# Designing a minibinder for a cyanobacterial ribonuclease P protein

The surface covered by the binder runs from a helix near the target's N-terminus, across exposed β-strands, to a patch rich in arginine and lysine. The target is the protein component of ribonuclease P from Cyanophyceae, and the binder is a 76-residue helical miniprotein that meets it through helices 1 and 3. All structures and binding outcomes here are computational estimates, and none has been measured.

Target sequence: MLPAPHRLRDRRAFQALYQGGQRRSGAGLTLLFQPMPAGCEGIPSQVGLVIGRKVSKSAVKRNRLRRQLREILRPLCPNLKPGYRLLFISKANLLTYRWPELRAEVHRLLQKADLLVSTDVDSTGADSDAKPS

Starting binder: GPEAELWARLFAKAMAPEMSEEFKAFFRKHFLKYVEEEWKEWKAKGGKDFEEFSERMLNAYEKVEDEFEKYRKAKQ

Structure prediction before any mutation:
Amino acid sequence: MLPAPHRLRDRRAFQALYQGGQRRSGAGLTLLFQPMPAGCEGIPSQVGLVIGRKVSKSAVKRNRLRRQLREILRPLCPNLKPGYRLLFISKANLLTYRWPELRAEVHRLLQKADLLVSTDVDSTGADSDAKPS
Amino acid sequence: GPEAELWARLFAKAMAPEMSEEFKAFFRKHFLKYVEEEWKEWKAKGGKDFEEFSERMLNAYEKVEDEFEKYRKAKQ
Repeated sequence: MLPAPHRLRDRRAFQALYQGGQRRSGAGLTLLFQPMPAGCEGIPSQVGLVIGRKVSKSAVKRNRLRRQLREILRPLCPNLKPGYRLLFISKANLLTYRWPELRAEVHRLLQKADLLVSTDVDSTGADSDAKPS
Repeated sequence: GPEAELWARLFAKAMAPEMSEEFKAFFRKHFLKYVEEEWKEWKAKGGKDFEEFSERMLNAYEKVEDEFEKYRKAKQ
């Protein structure tokens, strides 16, 4: 499971995404995303997953894919720009993906949507000065 | 609310101008049955997880698509 602050759960958030979210598509996944309402710029971004039966009629296989996607997304959560709602929706082709392809597609979609923060350590290093242990 | 709106958006998608009249007629006849089945199962599991609700409505839509293809092939 994703960390609790990064789980998309609010039914009205899903509604807003479906109504007016921006879209980026890959061969196996579609990403819907949008900023949260004003005043939420510091809130951790929230992610949801929808795996349709066109991927597989087998619930077992769909649950495995869901788990794999969560394992890919979990280490990325700290690097997500805050204040966004994200929804990944499966396409039929996703079942044929091996782990490296699945990971690459998730990463590419996040990059295309400009949802990953810079890894510039200069400002982070200044704020995280070394404190004696 | 958001549940009904999602259902309505999927219905509108199926009624889009690019869809055949045969598909639209089939969809109108059968979609509610699959929605009711998925809604019942969702409620039985607590009926609070909207991510699961979204997935189940997509499944209902895709079930109609699958059954329509079977229907079309049976008529050929």

Each candidate is made from the template, the best design so far, and compared with it. Mutations are always in the binder.

## Helix 3 and its surroundings

Candidate 1 has tyrosine in place of Arg9, valine in place of Phe50 and histidine in place of Lys63. Arg9 lies against target Tyr18 and hydrogen-bonds to its backbone, Phe50 rests on target Arg11 and Phe14, and Lys63 touches target Arg53. Is this variant worth pursuing for binding?

Result: No, it is predicted to bind far worse. No reliable bound arrangement emerges, and the loss cannot be assigned to any one mutation.

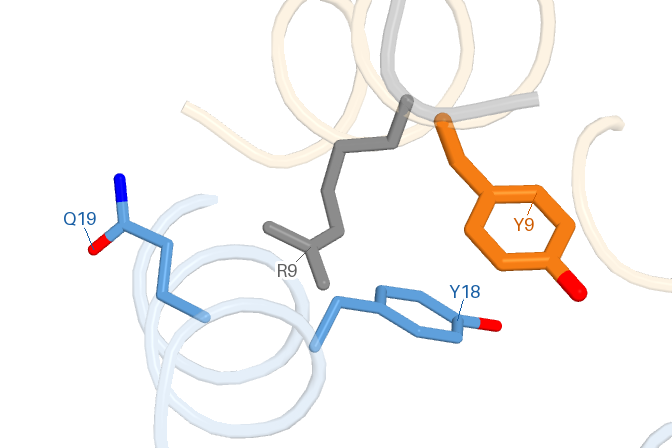
Tyrosine in place of Arg9 near target Tyr18 and Gln19, overlaid on the template's pose, with the old side chain gray, the new one orange and target residues blue. Here and below, any dashes link polar atoms that lie close in one sampled model; the text goes by what most predictions agree on, which may be fewer bonds.

Candidate 2 has arginine in place of Glu62, which touches target Arg53 and Lys54 and hydrogen-bonds to their backbone. Is it going to bind the target worse?

Result: Yes, far worse in the prediction, which finds no convincing placement. Arginine cannot accept those hydrogen bonds, and its positive charge probably repels the basic patch.

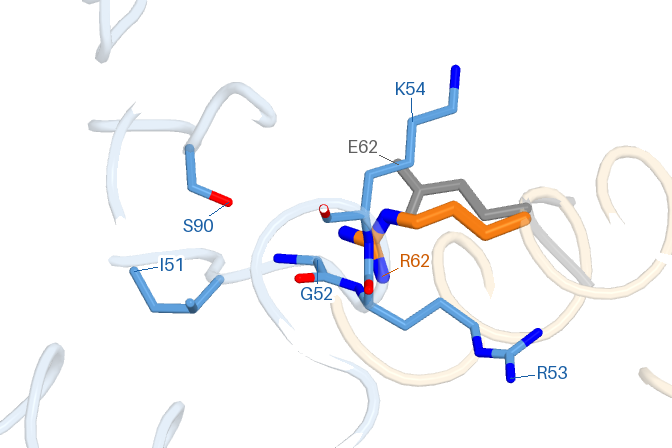
Arginine in place of Glu62 near target Arg53 and Lys54, overlaid on the template's pose.

Candidate 3 has leucine in place of Asn59, which sits against target Arg53 and hydrogen-bonds to its backbone. Is binding worse or better?

Result: Far worse, as modelled, with no dependable docking. Leucine is similar in size but nonpolar, so it likely leaves that backbone group without a partner.

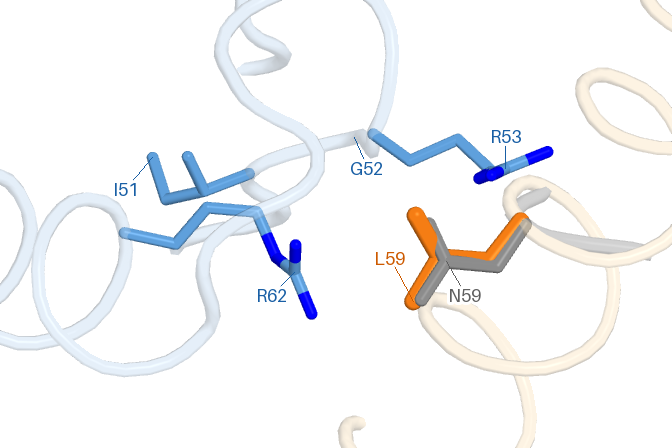
Leucine in place of Asn59 near target Gly52 and Arg53, overlaid on the template's pose.

Candidate 4 has arginine in place of Glu36, methionine in place of Phe50 and tyrosine in place of Glu62. Glu36, in helix 2, has no lasting target contact. Phe50 meets target Arg11 and Phe14, and Glu62 meets target Arg53 and Lys54. Should it be prioritized when choosing binders to make?

Result: Yes, predicted binding rises greatly, and this becomes the template. Arg36 stays clear of the target, Met50 keeps both partners, and Tyr62 lies against target Lys54 without the old hydrogen bonds. Binder Arg9 and Ser54 gain contacts with target Leu32 and Val50, respectively, while binder Glu5 trades target Gln15 for Tyr18. Flexible methionine may fit more easily, or the tyrosine ring may suit lysine's hydrocarbon stem, but no mutation can be credited alone.

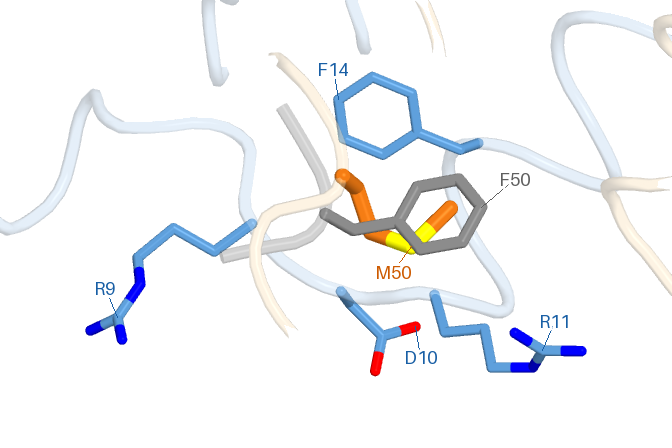
Methionine in place of Phe50 near target Arg11 and Phe14.

Candidate 5 has aspartate in place of Asn59, the backbone partner of target Arg53. Does binding survive intact?

Result: Yes, and it is predicted to improve, so Asp59 joins the template. The contacts are unchanged. Aspartate accepts a hydrogen bond as asparagine does and leucine cannot, and its negative charge probably suits the basic surroundings.

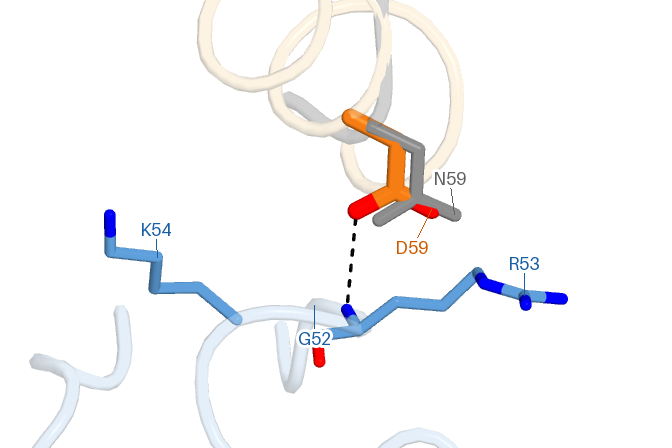
Aspartate in place of Asn59 near target Arg53 and Lys54.

Candidate 6 has methionine in place of Glu55. This glutamate touches target Val50 and Ile51, hydrogen-bonds to the Ile51 backbone and forms a salt bridge with target Arg66. Is the variant worth pursuing?

Result: No, computed binding is far worse, and the complex is no longer placed with confidence. Methionine offers packing but is a poor substitute for an oxygen that accepts hydrogen bonds. Either lost polar interaction could be responsible.

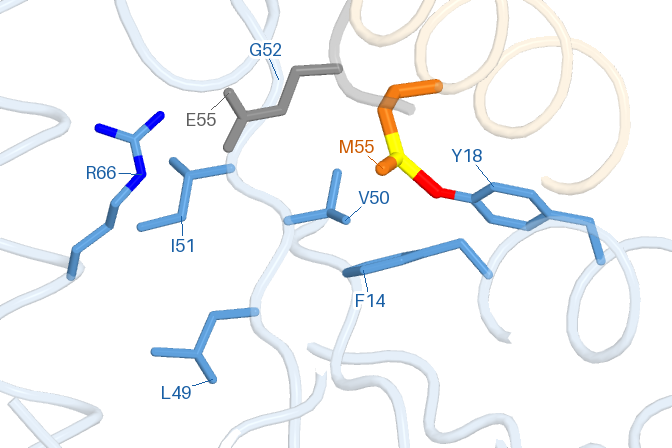
Methionine in place of Glu55 near target Val50, Ile51 and Arg66.

## Helix 1 and the face of the sheet

Candidate 7 has glycine in place of Pro17, a helix 1 residue with no persistent target contact. Is it going to bind worse?

Result: No, it is predicted to bind better, and Gly17 enters the template. The binder shifts on the target, and the Gly17 backbone hydrogen-bonds to target Arg23. Binder Trp7 now lies against target Arg11, Phe14 and Gln15, while binder Pro2 and Glu5 lose contacts. Removing proline's rigid ring may let helix 1 settle differently. The contacts that follow refer to this new position.

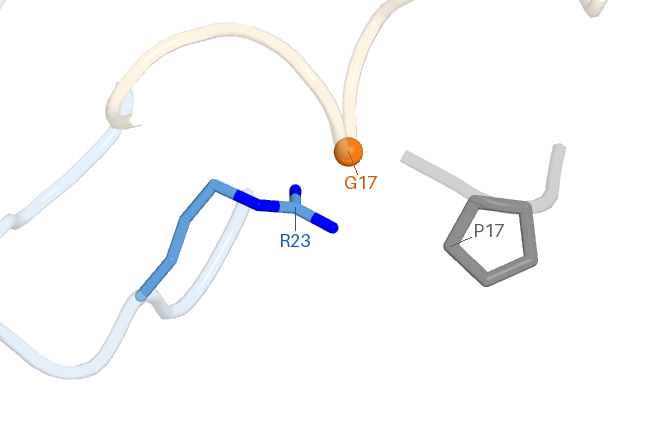
Glycine in place of Pro17 near target Arg23, with the old binder overlaid on the new pose.

Candidate 8 has glutamine in place of Leu6, lysine in place of Leu10 and isoleucine in place of Met57. Leu6 only grazes target Gln15, Leu10 rests on target Gln15 and Gln19, and Met57 touches target Tyr18. Is binding worse or better?

Result: Worse, by prediction, so the template stands. Gln6 and Ile57 make no regular target contact, although Lys10 keeps its partners and adds target Tyr18. Binder Glu18 loses its hydrogen bond to target Thr30 and its salt bridge to target Lys91. Those losses or the added positive charge may matter, but the mutations are not separated.

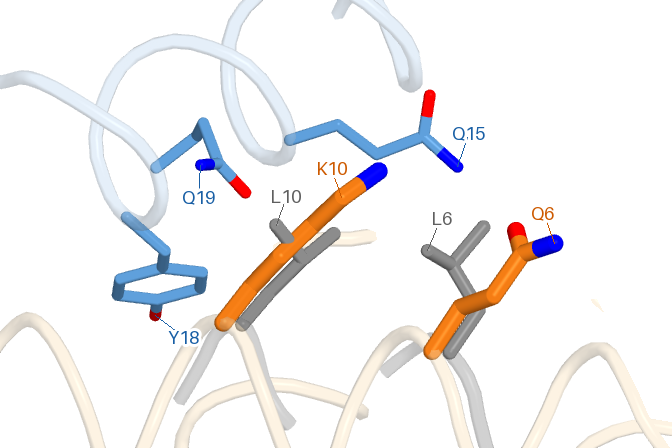
Lysine in place of Leu10 and glutamine in place of Leu6, near target Gln15, Tyr18 and Gln19.

Candidate 9 has phenylalanine in place of Leu58, which covers target Val50 and Ile89 on the sheet. Should it be prioritized?

Result: No, predicted binding falls. Phe58 keeps both partners, and binder Glu51 and Glu65 gain salt bridges. However, binder Glu18 loses its hydrogen bonds to target Ser25 and Thr30, and binder Lys13 no longer packs against target Gln19. The larger ring may nudge helix 1 out of its seat.

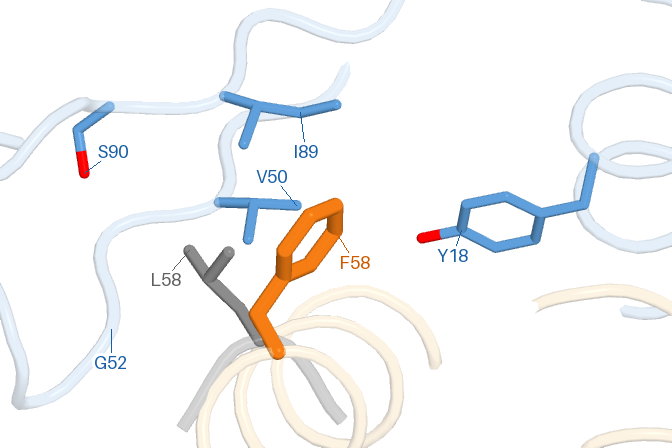
Phenylalanine in place of Leu58 near target Val50 and Ile89.

## The basic patch and the strand edge

Candidate 10 has serine in place of Glu65, which has no sustained target contact in this template. Does binding survive intact?

Result: Yes, predicted binding is about the same, and the template keeps Glu65. Serine makes no contact either, so this position probably contributes little.

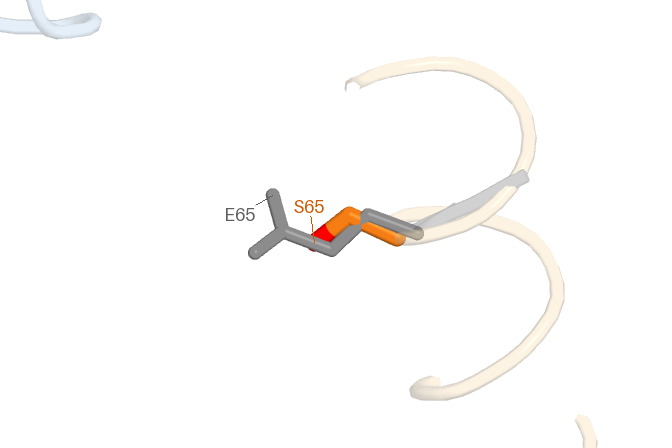
Serine in place of Glu65, with no target residue close enough to draw.

Candidate 11 has phenylalanine in place of Tyr62, which lies against target Lys54. Is it worth pursuing?

Result: Not for binding, which is computed to be essentially unchanged, so Tyr62 stays. Phe62 touches target Lys54 and also Lys91. The ring seems sufficient without its hydroxyl.

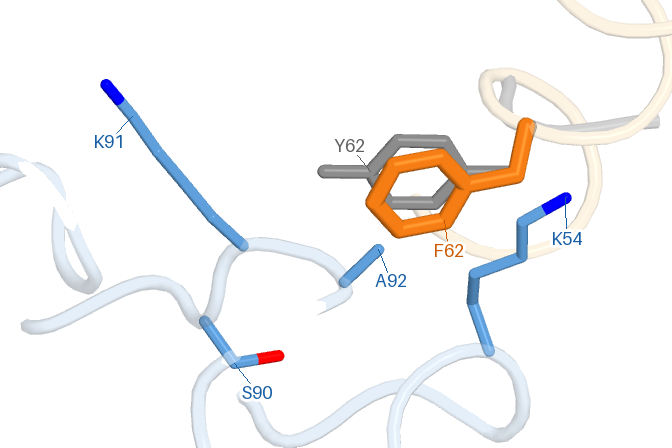
Phenylalanine in place of Tyr62 near target Lys54 and Lys91.

Candidate 12 has asparagine in place of Glu55, the partner of target Val50, Ile51 and Arg66. Is it going to bind worse?

Result: No, about equally well in the model, and Glu55 is retained. Asn55 loses the salt bridge but still touches target Val50 and hydrogen-bonds to the Ile51 backbone. A few contacts form elsewhere, including a salt bridge from binder Glu51 to target Arg70. Set beside methionine, this suggests that the backbone hydrogen bond matters more than the charge.

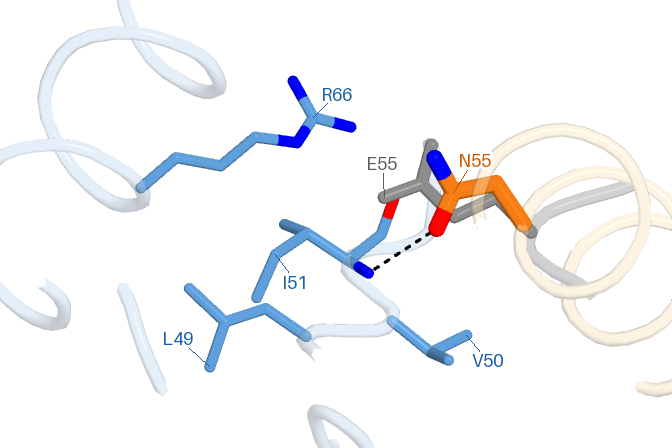
Asparagine in place of Glu55 near target Val50, Ile51 and Arg66.

## The target's N-terminal helix and neighboring strands

Candidate 13 has methionine in place of Trp7, leucine in place of Lys13 and isoleucine in place of Glu51. Trp7 spans target Arg11, Phe14, Gln15 and Tyr18. Lys13 hydrogen-bonds to the backbone of target Gln19, and Glu51 to that of target Leu49. Is binding worse or better?

Result: Worse, as computed. Met7 reaches only target Gln15 and Tyr18. Leu13 and Ile51 stay in contact, with Ile51 adding target Phe14, but both hydrogen bonds disappear. Reduced coverage and unpaired backbone groups are both plausible causes.

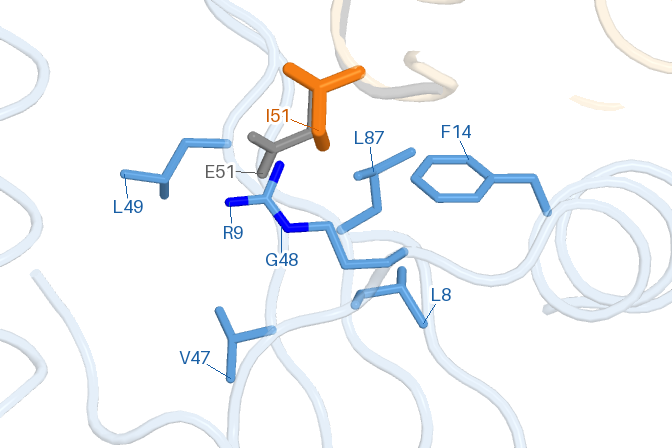
Isoleucine in place of Glu51 near target Phe14, Gly48 and Leu49.

Candidate 14 has isoleucine in place of Phe11, which rests against target Tyr18. Should it be prioritized?

Result: No, binding is expected to fall. Ile11 still touches target Tyr18, but binder Glu18 loses its links to target Thr30 and Lys91. The aromatic ring may help hold helix 1 where that glutamate can reach them.

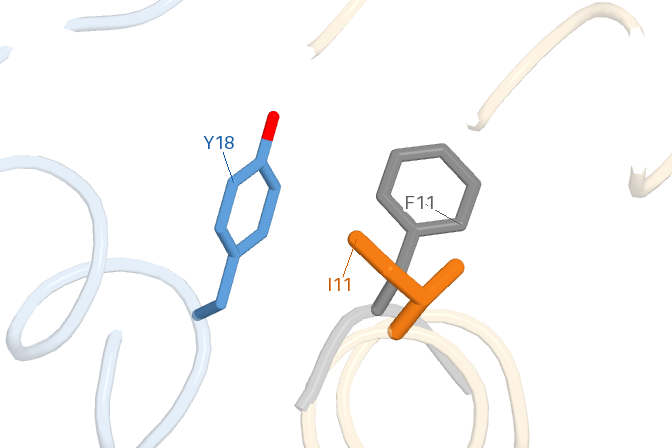
Isoleucine in place of Phe11 near target Tyr18.

Candidate 15 has threonine in place of Lys13, which lies along target Gln19 and hydrogen-bonds to its backbone. Does binding survive intact?

Result: Yes, the prediction is about level, and Lys13 remains in the template. Thr13 merely brushes target Tyr18 and Gln19. The lysine's hydrogen bond therefore looks dispensable, which points toward the other mutations in candidate 13.

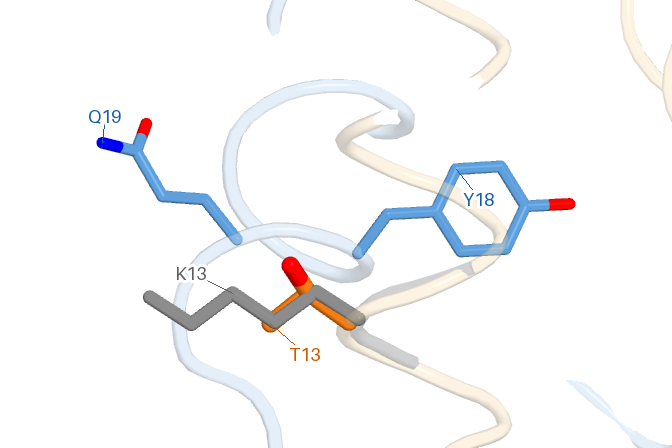
Threonine in place of Lys13 near target Tyr18 and Gln19.

Candidate 16 has aspartate in place of Glu55, which bonds to the target's Ile51 backbone and Arg66 side chain. Is it worth pursuing?

Result: Not for binding, which is predicted to stay much the same, so the template is unchanged. Though shorter, Asp55 keeps both interactions, and binder Glu51 gains a salt bridge to target Arg70. Every tolerated residue here offers an oxygen to the target backbone.

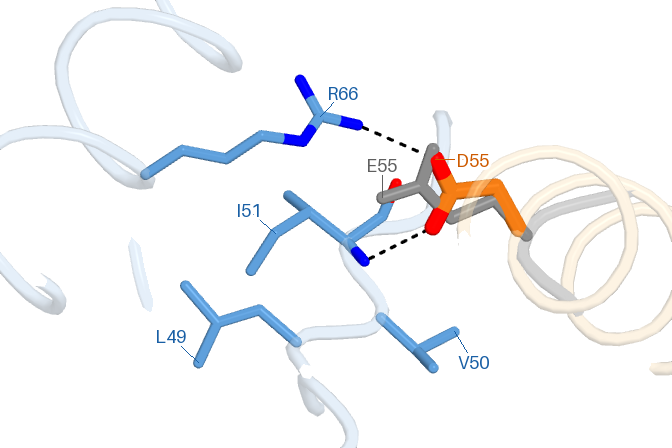
Aspartate in place of Glu55 near target Ile51 and Arg66.

Candidate 17 has tryptophan in place of Glu3, which forms a salt bridge with target Arg11. Is it going to bind worse?

Result: Yes, far worse by prediction, with no trustworthy bound structure. The charge pair may anchor the start of helix 1, or the bulky ring may not fit.

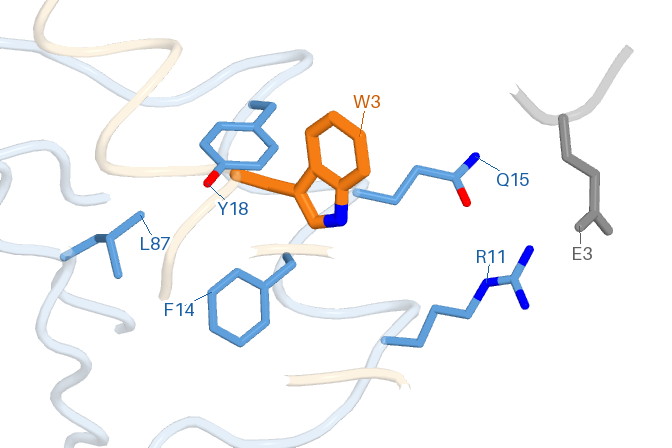
Tryptophan in place of Glu3 near target Arg11 and Phe14, overlaid on the template's pose.

Candidate 18 has leucine in place of Phe11, tyrosine in place of Leu58 and phenylalanine in place of Tyr62. The original residues touch target Tyr18, the Val50 and Ile89 pair, and Lys54, respectively. Is binding worse or better?

Result: Worse, as modelled. All those contacts persist and Tyr58 adds target Tyr18, but binder Glu18 loses its links to target Ser25, Thr30 and Lys91. Phe62 is neutral alone, so positions 11 and 58 are the likelier causes, in line with candidates 9 and 14.

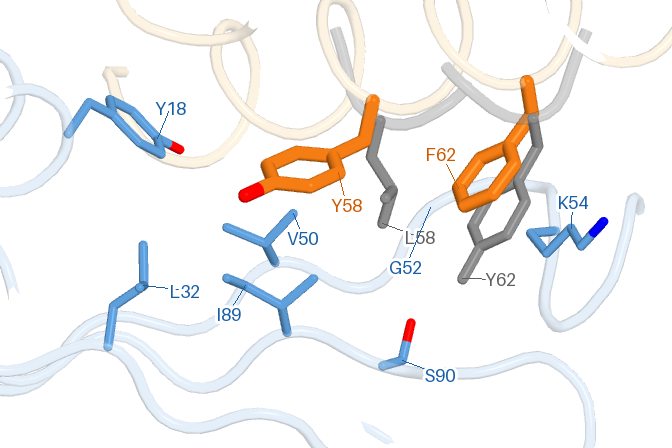
Tyrosine in place of Leu58 and phenylalanine in place of Tyr62, near target Tyr18, Val50, Lys54 and Ile89.

Candidate 19 has tyrosine in place of Glu18, glutamate in place of Met50 and leucine in place of Glu51. Glu18 forms salt bridges with target Arg23 and Lys91 and hydrogen bonds with target Ser25 and Thr30. Met50 rests on target Arg11 and Phe14, and Glu51 bonds to the target's Leu49 backbone. Should it be prioritized?

Result: No, predicted binding falls. Tyr18 in the binder keeps the hydrogen bonds but neither salt bridge. Glu50 keeps its partners but sets a charge beside target Phe14, and Leu51 loses the backbone bond. Any of these could contribute.

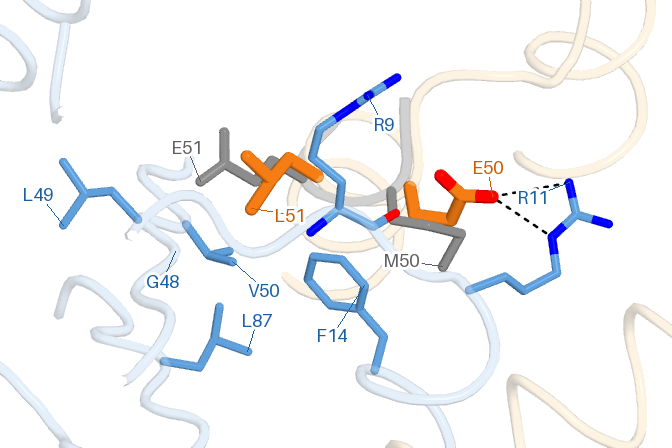
Leucine in place of Glu51 and glutamate in place of Met50, near target Arg11, Phe14 and Leu49.

## The whole interface

The best design is candidate 7, which carries Gly17, Arg36, Met50, Asp59 and Tyr62. It is predicted to bind far better than the starting binder, with a confidently modelled interface.

Final binder: GPEAELWARLFAKAMAGEMSEEFKAFFRKHFLKYVREEWKEWKAKGGKDMEEFSERMLDAYYKVEDEFEKYRKAKQ

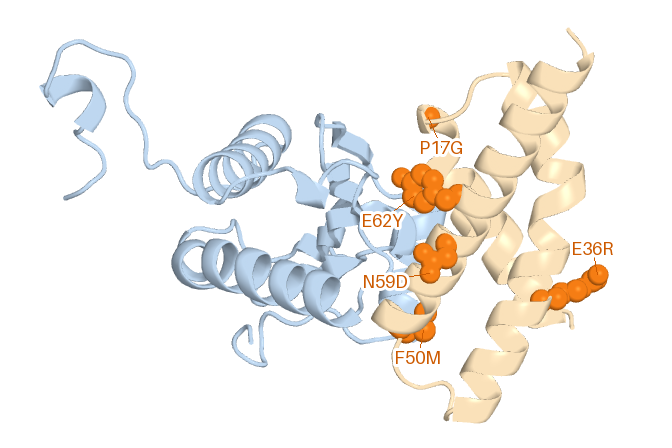
The final complex, with the target pale blue, the binder pale orange and side chains that differ from the start shown as orange spheres.

The predictions favor hydrogen-bond acceptors along the target's exposed backbone. Binder position 55, facing target Ile51, takes glutamate, aspartate or asparagine, and position 59, facing target Arg53, does best with aspartate. Binder Glu51 plays a similar role at target Leu49, though it is only mutated in combination.

They also favor acids opposite the target's basic residues, notably binder Glu3 at target Arg11 and binder Glu18 between target Arg23 and Lys91. Several weaker candidates share a loss of that second glutamate's contacts. Glycine is preferred to proline just before it.

For packing, the predictions favor phenylalanine at binder position 11 against target Tyr18, leucine at 58 over target Val50 and Ile89, and either tyrosine or phenylalanine at 62 against target Lys54. Binder Trp7 and Met50 cover target Arg11 and Phe14, although neither is tested alone. Binder positions 13 and 65 appear more forgiving.

The changes to avoid, by these predictions, are nonpolar side chains at binder positions 55 and 59, arginine at 62, tryptophan at 3, an aromatic ring at 58 and a smaller aliphatic side chain at 11.